User: The target is bacterial lipoprotein signal peptidase.

Target sequence: MPERRLALAGYALALLVLLLDQGSKAWASSVLDYARPVPVLPFFNLTLHHNPGAAFSFLSDAGGWQRWFFTGLALVVSAALAVWLRSLSRTERVLALGLSLVLGGALGNLVDRLQHGYVVDFISLHYAGHYFPTFNIADSAITVGAALLVLDSLRGSRGDGAQA

Starting binder: MDKEQIKEIKKILKEAFEEYLKKYKEWKKENPDIPDEYSSEVFDEYLYKMLVKLLINIARERAKQ

Structure prediction before any mutation:
């Protein structure tokens, strides 16, 4: 099964992202006080925040059915990404990397929502008094993965079968 | 070069960002005393919506090839 080594590497990367994400969230939850910034660099704090997202804000008003709907949707999307990874040829490394990062990140946030009903955030970036929303390793992986998917799509449009 | 694919990706990104700005303004109006770094729920909704649209677009383009 040599053609499947790319998919296996992709699944391994997604698992690594998931483990790093969950480990970092557990660490942040154990050492940080909620909503109390710990300065690390002039532009970077560690700030623990529980992000209810659409699930918290919406489920508190709408009852339990929407929680299960979004959980089911997240599961379907994750399964689709895993199947897509399996379908890739050995030369589609950028796409595999992007899908793997998105898959790992999506699973990381899904685990949080299943366990707590909220996503754990702890990375706080700021500059000149302007604050970016807190985020985590899963969000970072999703963002970088999405950027790679876009780059691969645009690169494929230019390099339409020709490598010259 | 597929100009239609570039145009579709730009549309997805632009529409998602415009929706985010609208939602952020609504969130800030309702939460004027809450620091911006706690606006993660608005940003996460935007990121996820944008991601789903990008995935669908890229999957469709791949299926054409």
């Amino acid at each position: 099964m040599p053609e499947r080594r790319l998919a296996l590497a992709g699944y391994a990367l997604a698992l690594l992202v998931l483990l790093l994400d969950q480990g970092s969230k557990a660490w942040a939850s154990s050492v940080l006080d909620y909503a109390r910034p710990v300065p690390v660099l002039p532009f970077f704090n560690l700030t623990l925040h529980h992000n209810p997202g659409a699930a918290f804000s919406f489920l508190s008003d709408a009852g339990g059915w929407q929680r299960w709907f979004f959980t089911g949707l997240a599961l379907v999307v994750s399964a689709a990404l895993a199947v897509w990874l399996r379908s890739l040829s050995r030369t589609e490394r950028v796409l595999a990397l992007g899908l793997s990062l998105v898959l790992g990140g999506a699973l990381g946030n899904l685990v949080d929502r299943l366990q707590h009903g909220y996503v754990v955030d702890f990375i706080s970036l700021h500059y000149a008094g302007h604050y970016f929303p807190t985020f985590n390793i899963a969000d970072s992986a999703i963002t970088v993965g999405a950027a790679l998917l876009v780059l691969d799509s645009l690169r494929g449009s230019r390099g339409d079968g020709a490598q010259a | 070069m597929d100009k239609e694919q570039i145009k579709e990706i730009k549309k997805i990104l632009k529409e998602a960002f415009e929706e985010y700005l609208k939602k952020y303004k609504e969130w800030k109006k309702e939460n004027p005393d809450i620091p911006d770094e706690y606006s993660s729920e608005v940003f996460d909704e935007y990121l996820y919506k944008m991601l789903v649209k990008l995935l669908i677009n890229i999957a469709r383009e791949r299926a054409k090839q």

All structures and binding outcomes here are computational estimates, not measurements.

The first candidate is Y38H, at a binder loop residue resting against target A35, T47 and H49. What happens?

Expert: Predicted binding is reduced. Histidine hydrogen-bonds to target H49 but leaves A35 and T47, and binder S40 loses its bonds to target T134. Tyrosine's larger ring may steady this loop.

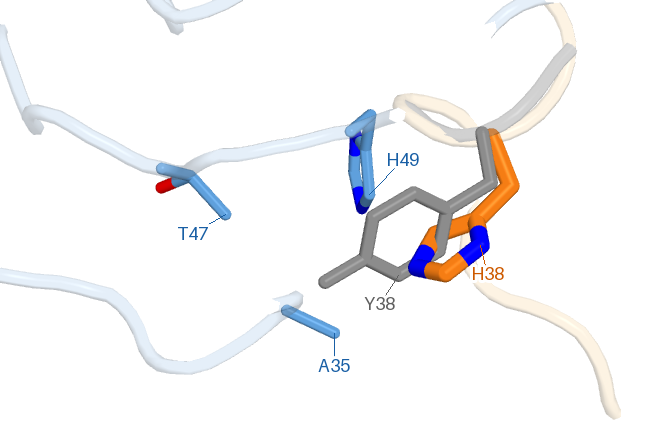
Y38H near target A35, T47 and H49, with the old side chain gray, the new one orange and target residues blue. Throughout, dashed lines are the polar contacts of just the one model drawn; a bond that most other predictions lack is treated as absent in the text.

User: Binder R62 lies against target W84 and forms a salt bridge with E92. What about R62L?

Expert: There is a large predicted loss. Leucine cannot be placed reliably, but losing the salt bridge is a plausible cause.

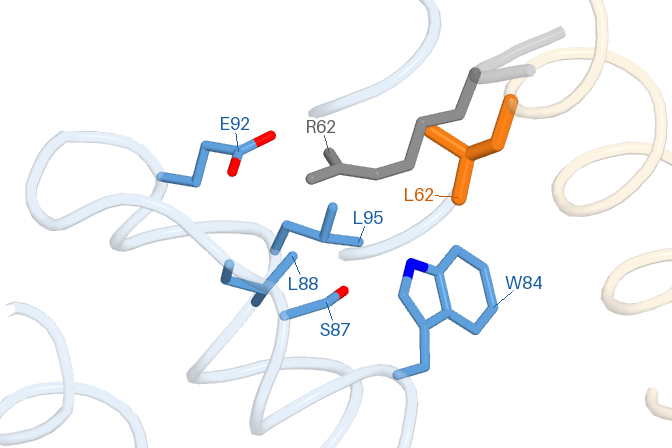
R62L near target W84 and E92.

User: Next is E41P/D44E. Both original residues hydrogen-bond to target N51; E41 also touches target G53, while D44 sits near target D121 and D139.

Expert: The modelled interface improves, and this becomes the parent. Proline contacts target N51, G53 and A54, while glutamate keeps the N51 bond and pairs with target R113. Exchanging repulsion for attraction probably helps, though either substitution could contribute.

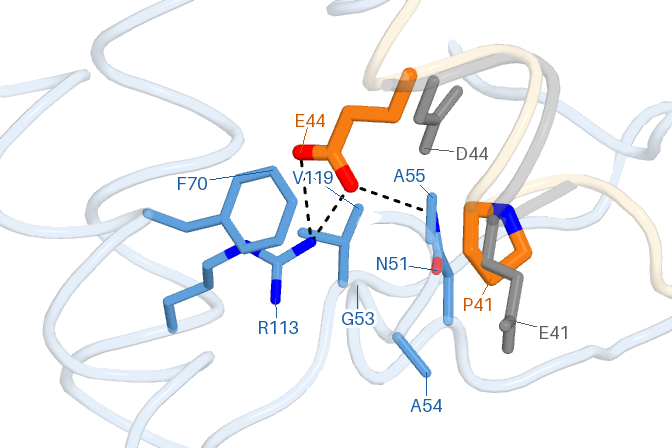
E41P/D44E near target N51, G53, A54 and R113.

User: And E45F, where the glutamate contacts target F56?

Expert: Predicted binding is essentially unchanged, so the parent stays. Phenylalanine meets target A54 instead, perhaps an even trade.

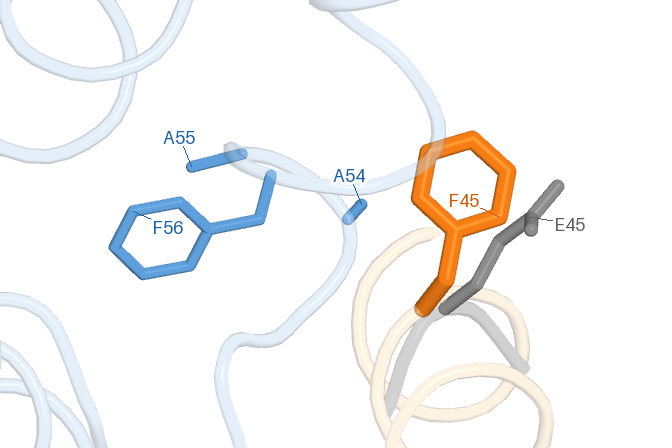
E45F near target A54 and F56.

User: How does Y38M/L47F fare? In the parent, Y38 touches target H49, and L47 grazes target D139 and T143.

Expert: It scores below the parent. Methionine retains target H49 and phenylalanine contacts I142 and T143, but binder L55 loses target L149. Either the missing tyrosine or the added bulk could be responsible.

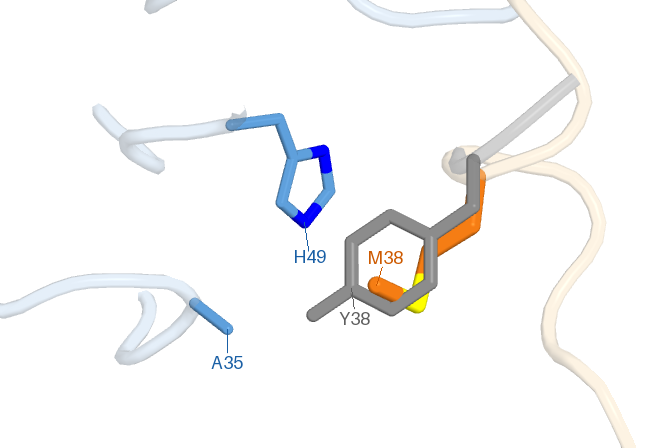
Y38M near target A35 and H49.

User: Consider I9D/S40E. Binder I9 lies against target V150 and S153; binder S40 touches target N51 and hydrogen-bonds to D121 and T134.

Expert: The modelled interface deteriorates sharply. Aspartate bonds to target S153 but loses V150, while glutamate touches target N51 and T134 without serine's hydrogen bonds and approaches the acidic D121. Both new charges look poorly placed, although their effects cannot be separated.

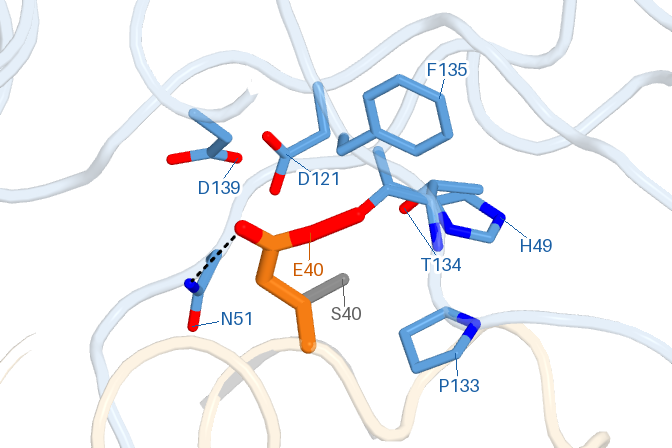
S40E near target N51, D121 and T134.

User: What does L54Q do? That leucine sits against target V150.

Expert: Predicted binding is greatly reduced. Glutamine's position is uncertain, but a polar amide probably suits this hydrophobic surface poorly.

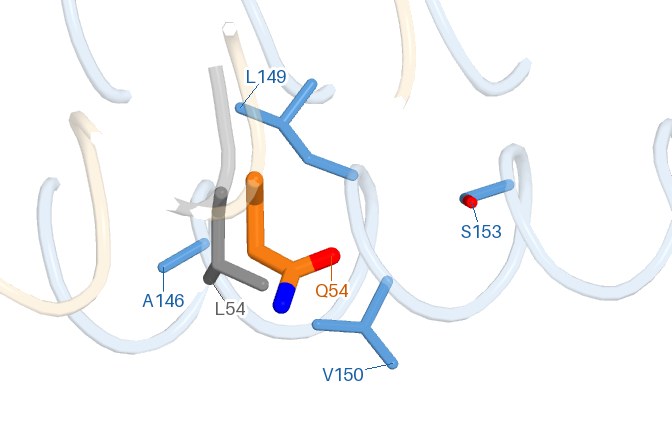
L54Q near target A146, L149 and V150.

User: Then comes D2Y/E44D. Binder D2 touches target S157, and binder E44 bonds with target N51 and R113.

Expert: The pair brings a predicted loss. Tyrosine contacts target L154 and R158. Aspartate keeps target N51 but loses the salt bridge and sits near the like-charged D139. This suggests glutamate's extra reach matters, though D2Y may contribute.

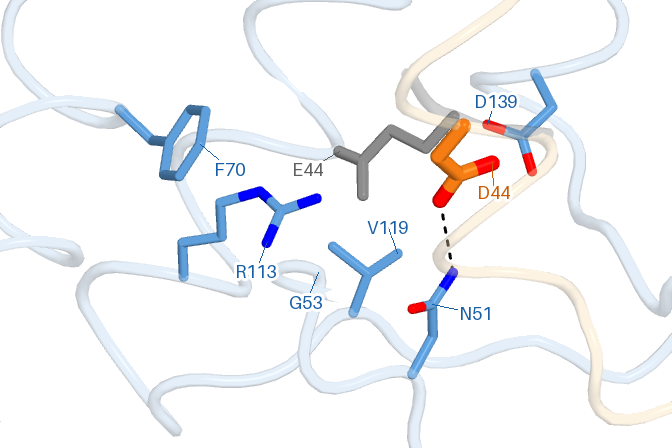
E44D near target N51, R113 and D139.

User: What about L51T, where the leucine contacts target V102?

Expert: A large predicted gain makes this the parent. Threonine keeps target V102 and adds I142, while binder L47, L54 and I58 gain contact with target T143, A146 and L95, respectively. A smaller side chain may let the whole helix settle closer.

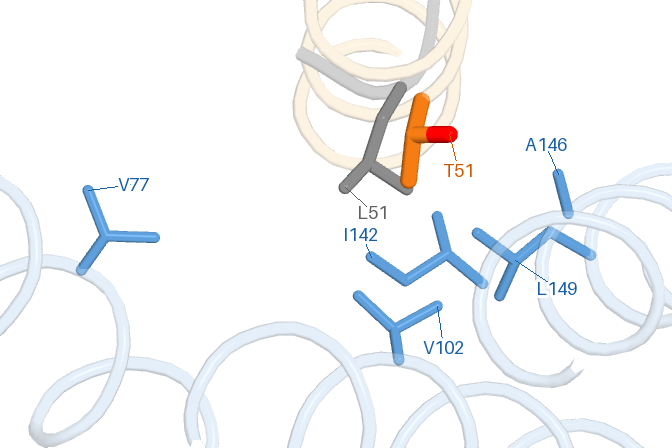
L51T near target V102, I142 and A146.

User: Binder E45 has no consistent target contact in this parent. Does E45Q matter?

Expert: Predicted binding is reduced. Glutamine only brushes target A55, and binder S40 loses target N51 and T134, although contacts appear elsewhere. The local contacts do not explain the result.

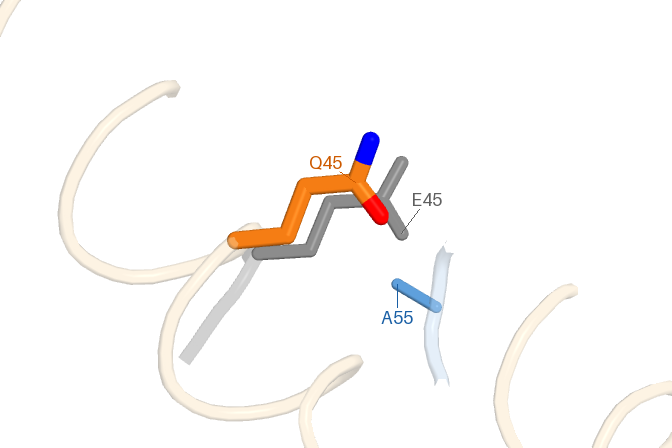
E45Q near target A55.

User: And D2L/K23L? Binder D2 skims target S157, while binder K23 has no regular partner on the target.

Expert: It scores about level with the parent, which stays. Binder L2 engages target L154, S157 and R158, while binder L23 remains unengaged. Losses elsewhere, including binder L13 against target V150, may offset the additions.

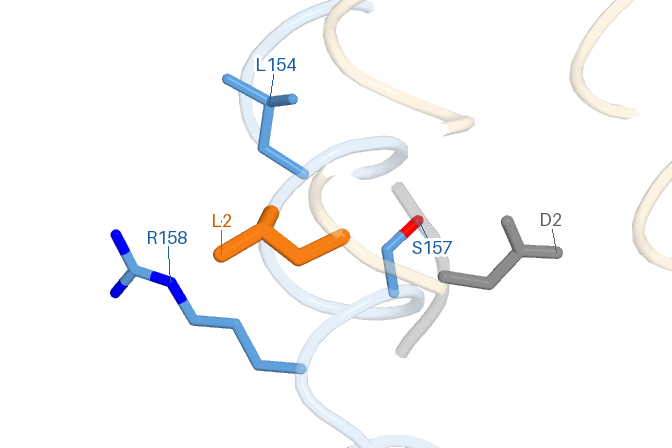
D2L near target L154, S157 and R158.

User: Next is Q5R/K22R. Binder Q5 lightly touches target S153, and binder K22 makes no lasting target contact.

Expert: There is no clear predicted gain or loss, and neither substitution is kept. Binder R5 hydrogen-bonds to target S153 and touches S157, apparently adding little, while binder R22 finds no partner.

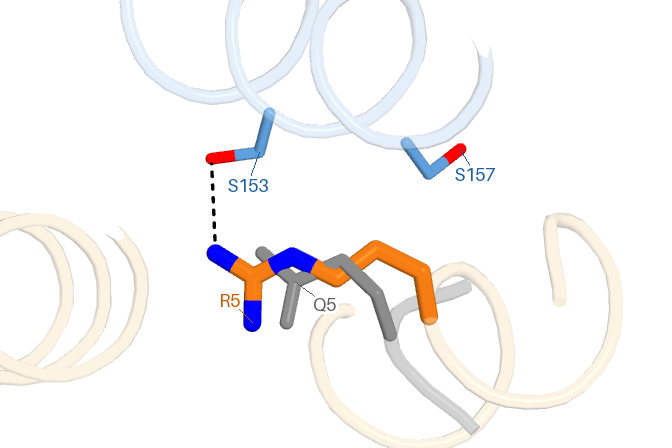
Q5R near target S153 and S157.

User: What does K23L do alone, given that the lysine lies outside the interface?

Expert: Predicted binding is effectively unchanged, so the parent remains. Leucine also makes no stable target contact, which probably explains the tolerance.

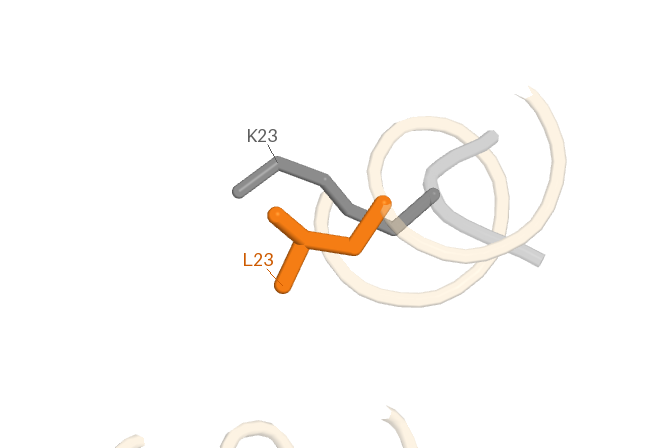
K23L, with no target residue close enough to draw.

User: How about Q5Y, at the glutamine that grazes target S153?

Expert: The modelled interface deteriorates. Tyrosine rests against target S153 and hydrogen-bonds to it. The tolerated arginine also bonds there, so these contacts offer no clear explanation.

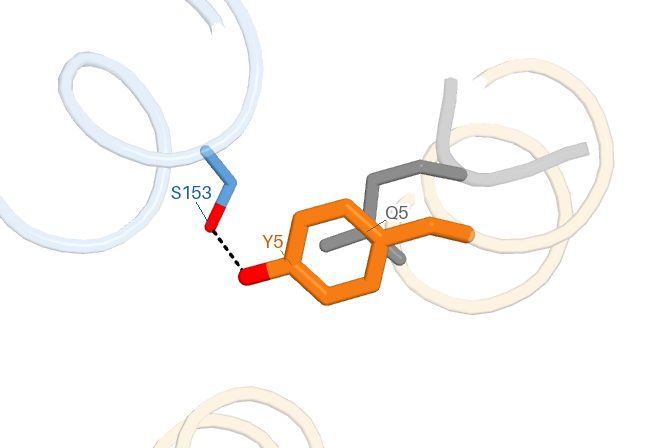
Q5Y near target S153.

User: What happens with I6K/N57F? Binder I6 contacts target L154 and S157, and binder N57 just reaches target S153.

Expert: This candidate scores about the same as the parent and is not carried forward. Lysine keeps target L154, perhaps through its hydrocarbon stem, while phenylalanine makes no persistent contact.

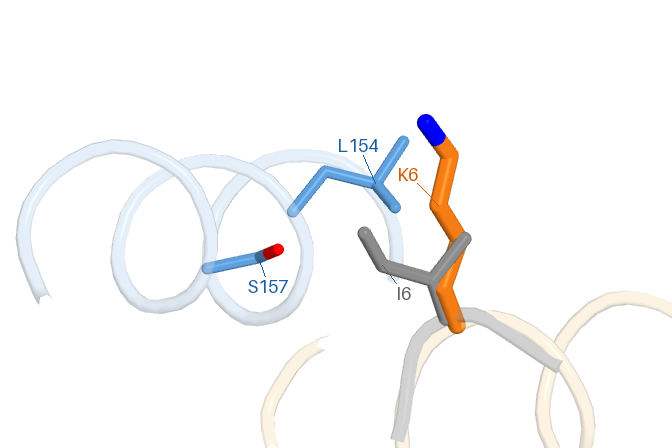
I6K near target L154 and S157.

User: And T51I, where the threonine touches target V102 and I142?

Expert: It scores far below the parent. Isoleucine keeps both contacts and adds target A146, yet binder L47 loses target T143 and binder Y48 loses its hydrogen bond to target N109. Since leucine also fares much worse than threonine, a larger hydrophobic residue here may hinder the helix's fit.

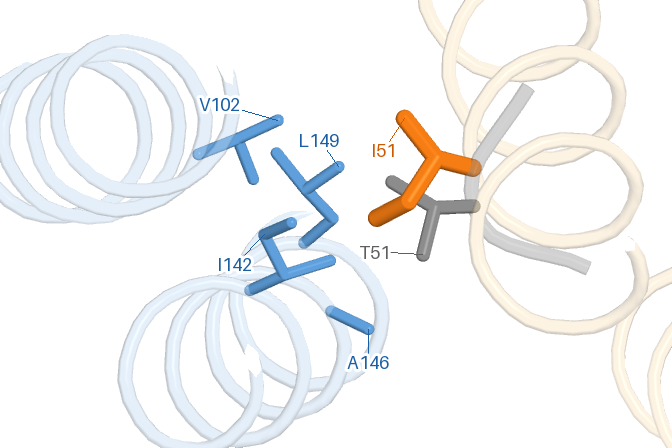
T51I near target V102, I142 and A146.

User: Which design is best overall, and what does this target want from a binder?

Expert: The best carries E41P/D44E/L51T, with a confidently modelled interface and greatly improved predicted binding over the start.

Final binder: MDKEQIKEIKKILKEAFEEYLKKYKEWKKENPDIPDEYSSPVFEEYLYKMTVKLLINIARERAKQ

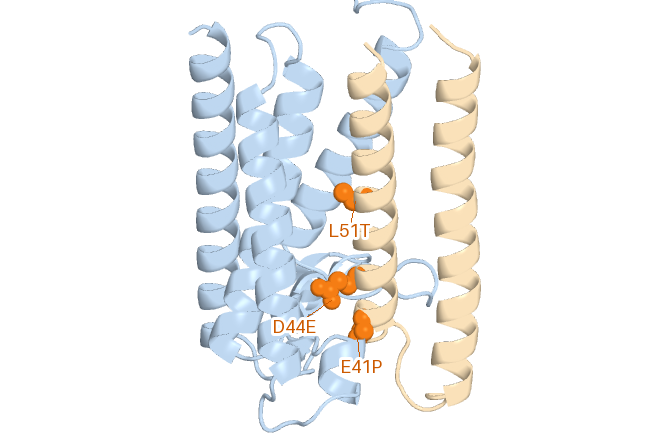
The final complex, with the target pale blue, the binder pale orange and the substituted side chains as orange spheres.

The predictions favor a largely hydrophobic helix face, with binder L47, L54, L55 and I58 covering target W84, I142, L149 and V150. Within that face, binder position 51 does best with the smaller, polar threonine. On the first helix, binder I9 and L13 also meet target V150.

They also favor polar anchors on either side: binder E44, introduced together with P41, reaches target R113, and binder R62 pairs with target E92. Near the loop, binder S40 hydrogen-bonds to target T134, and the ring of binder Y38 covers target H49.

On the binder, the predictions argue against leucine or isoleucine at 51, glutamine at 54, leucine at 62 and the combination of acids at 9 and 40. Y38H, E45Q and Q5Y bring smaller predicted losses, and extra contacts near the binder's N-terminus offer no predicted gain.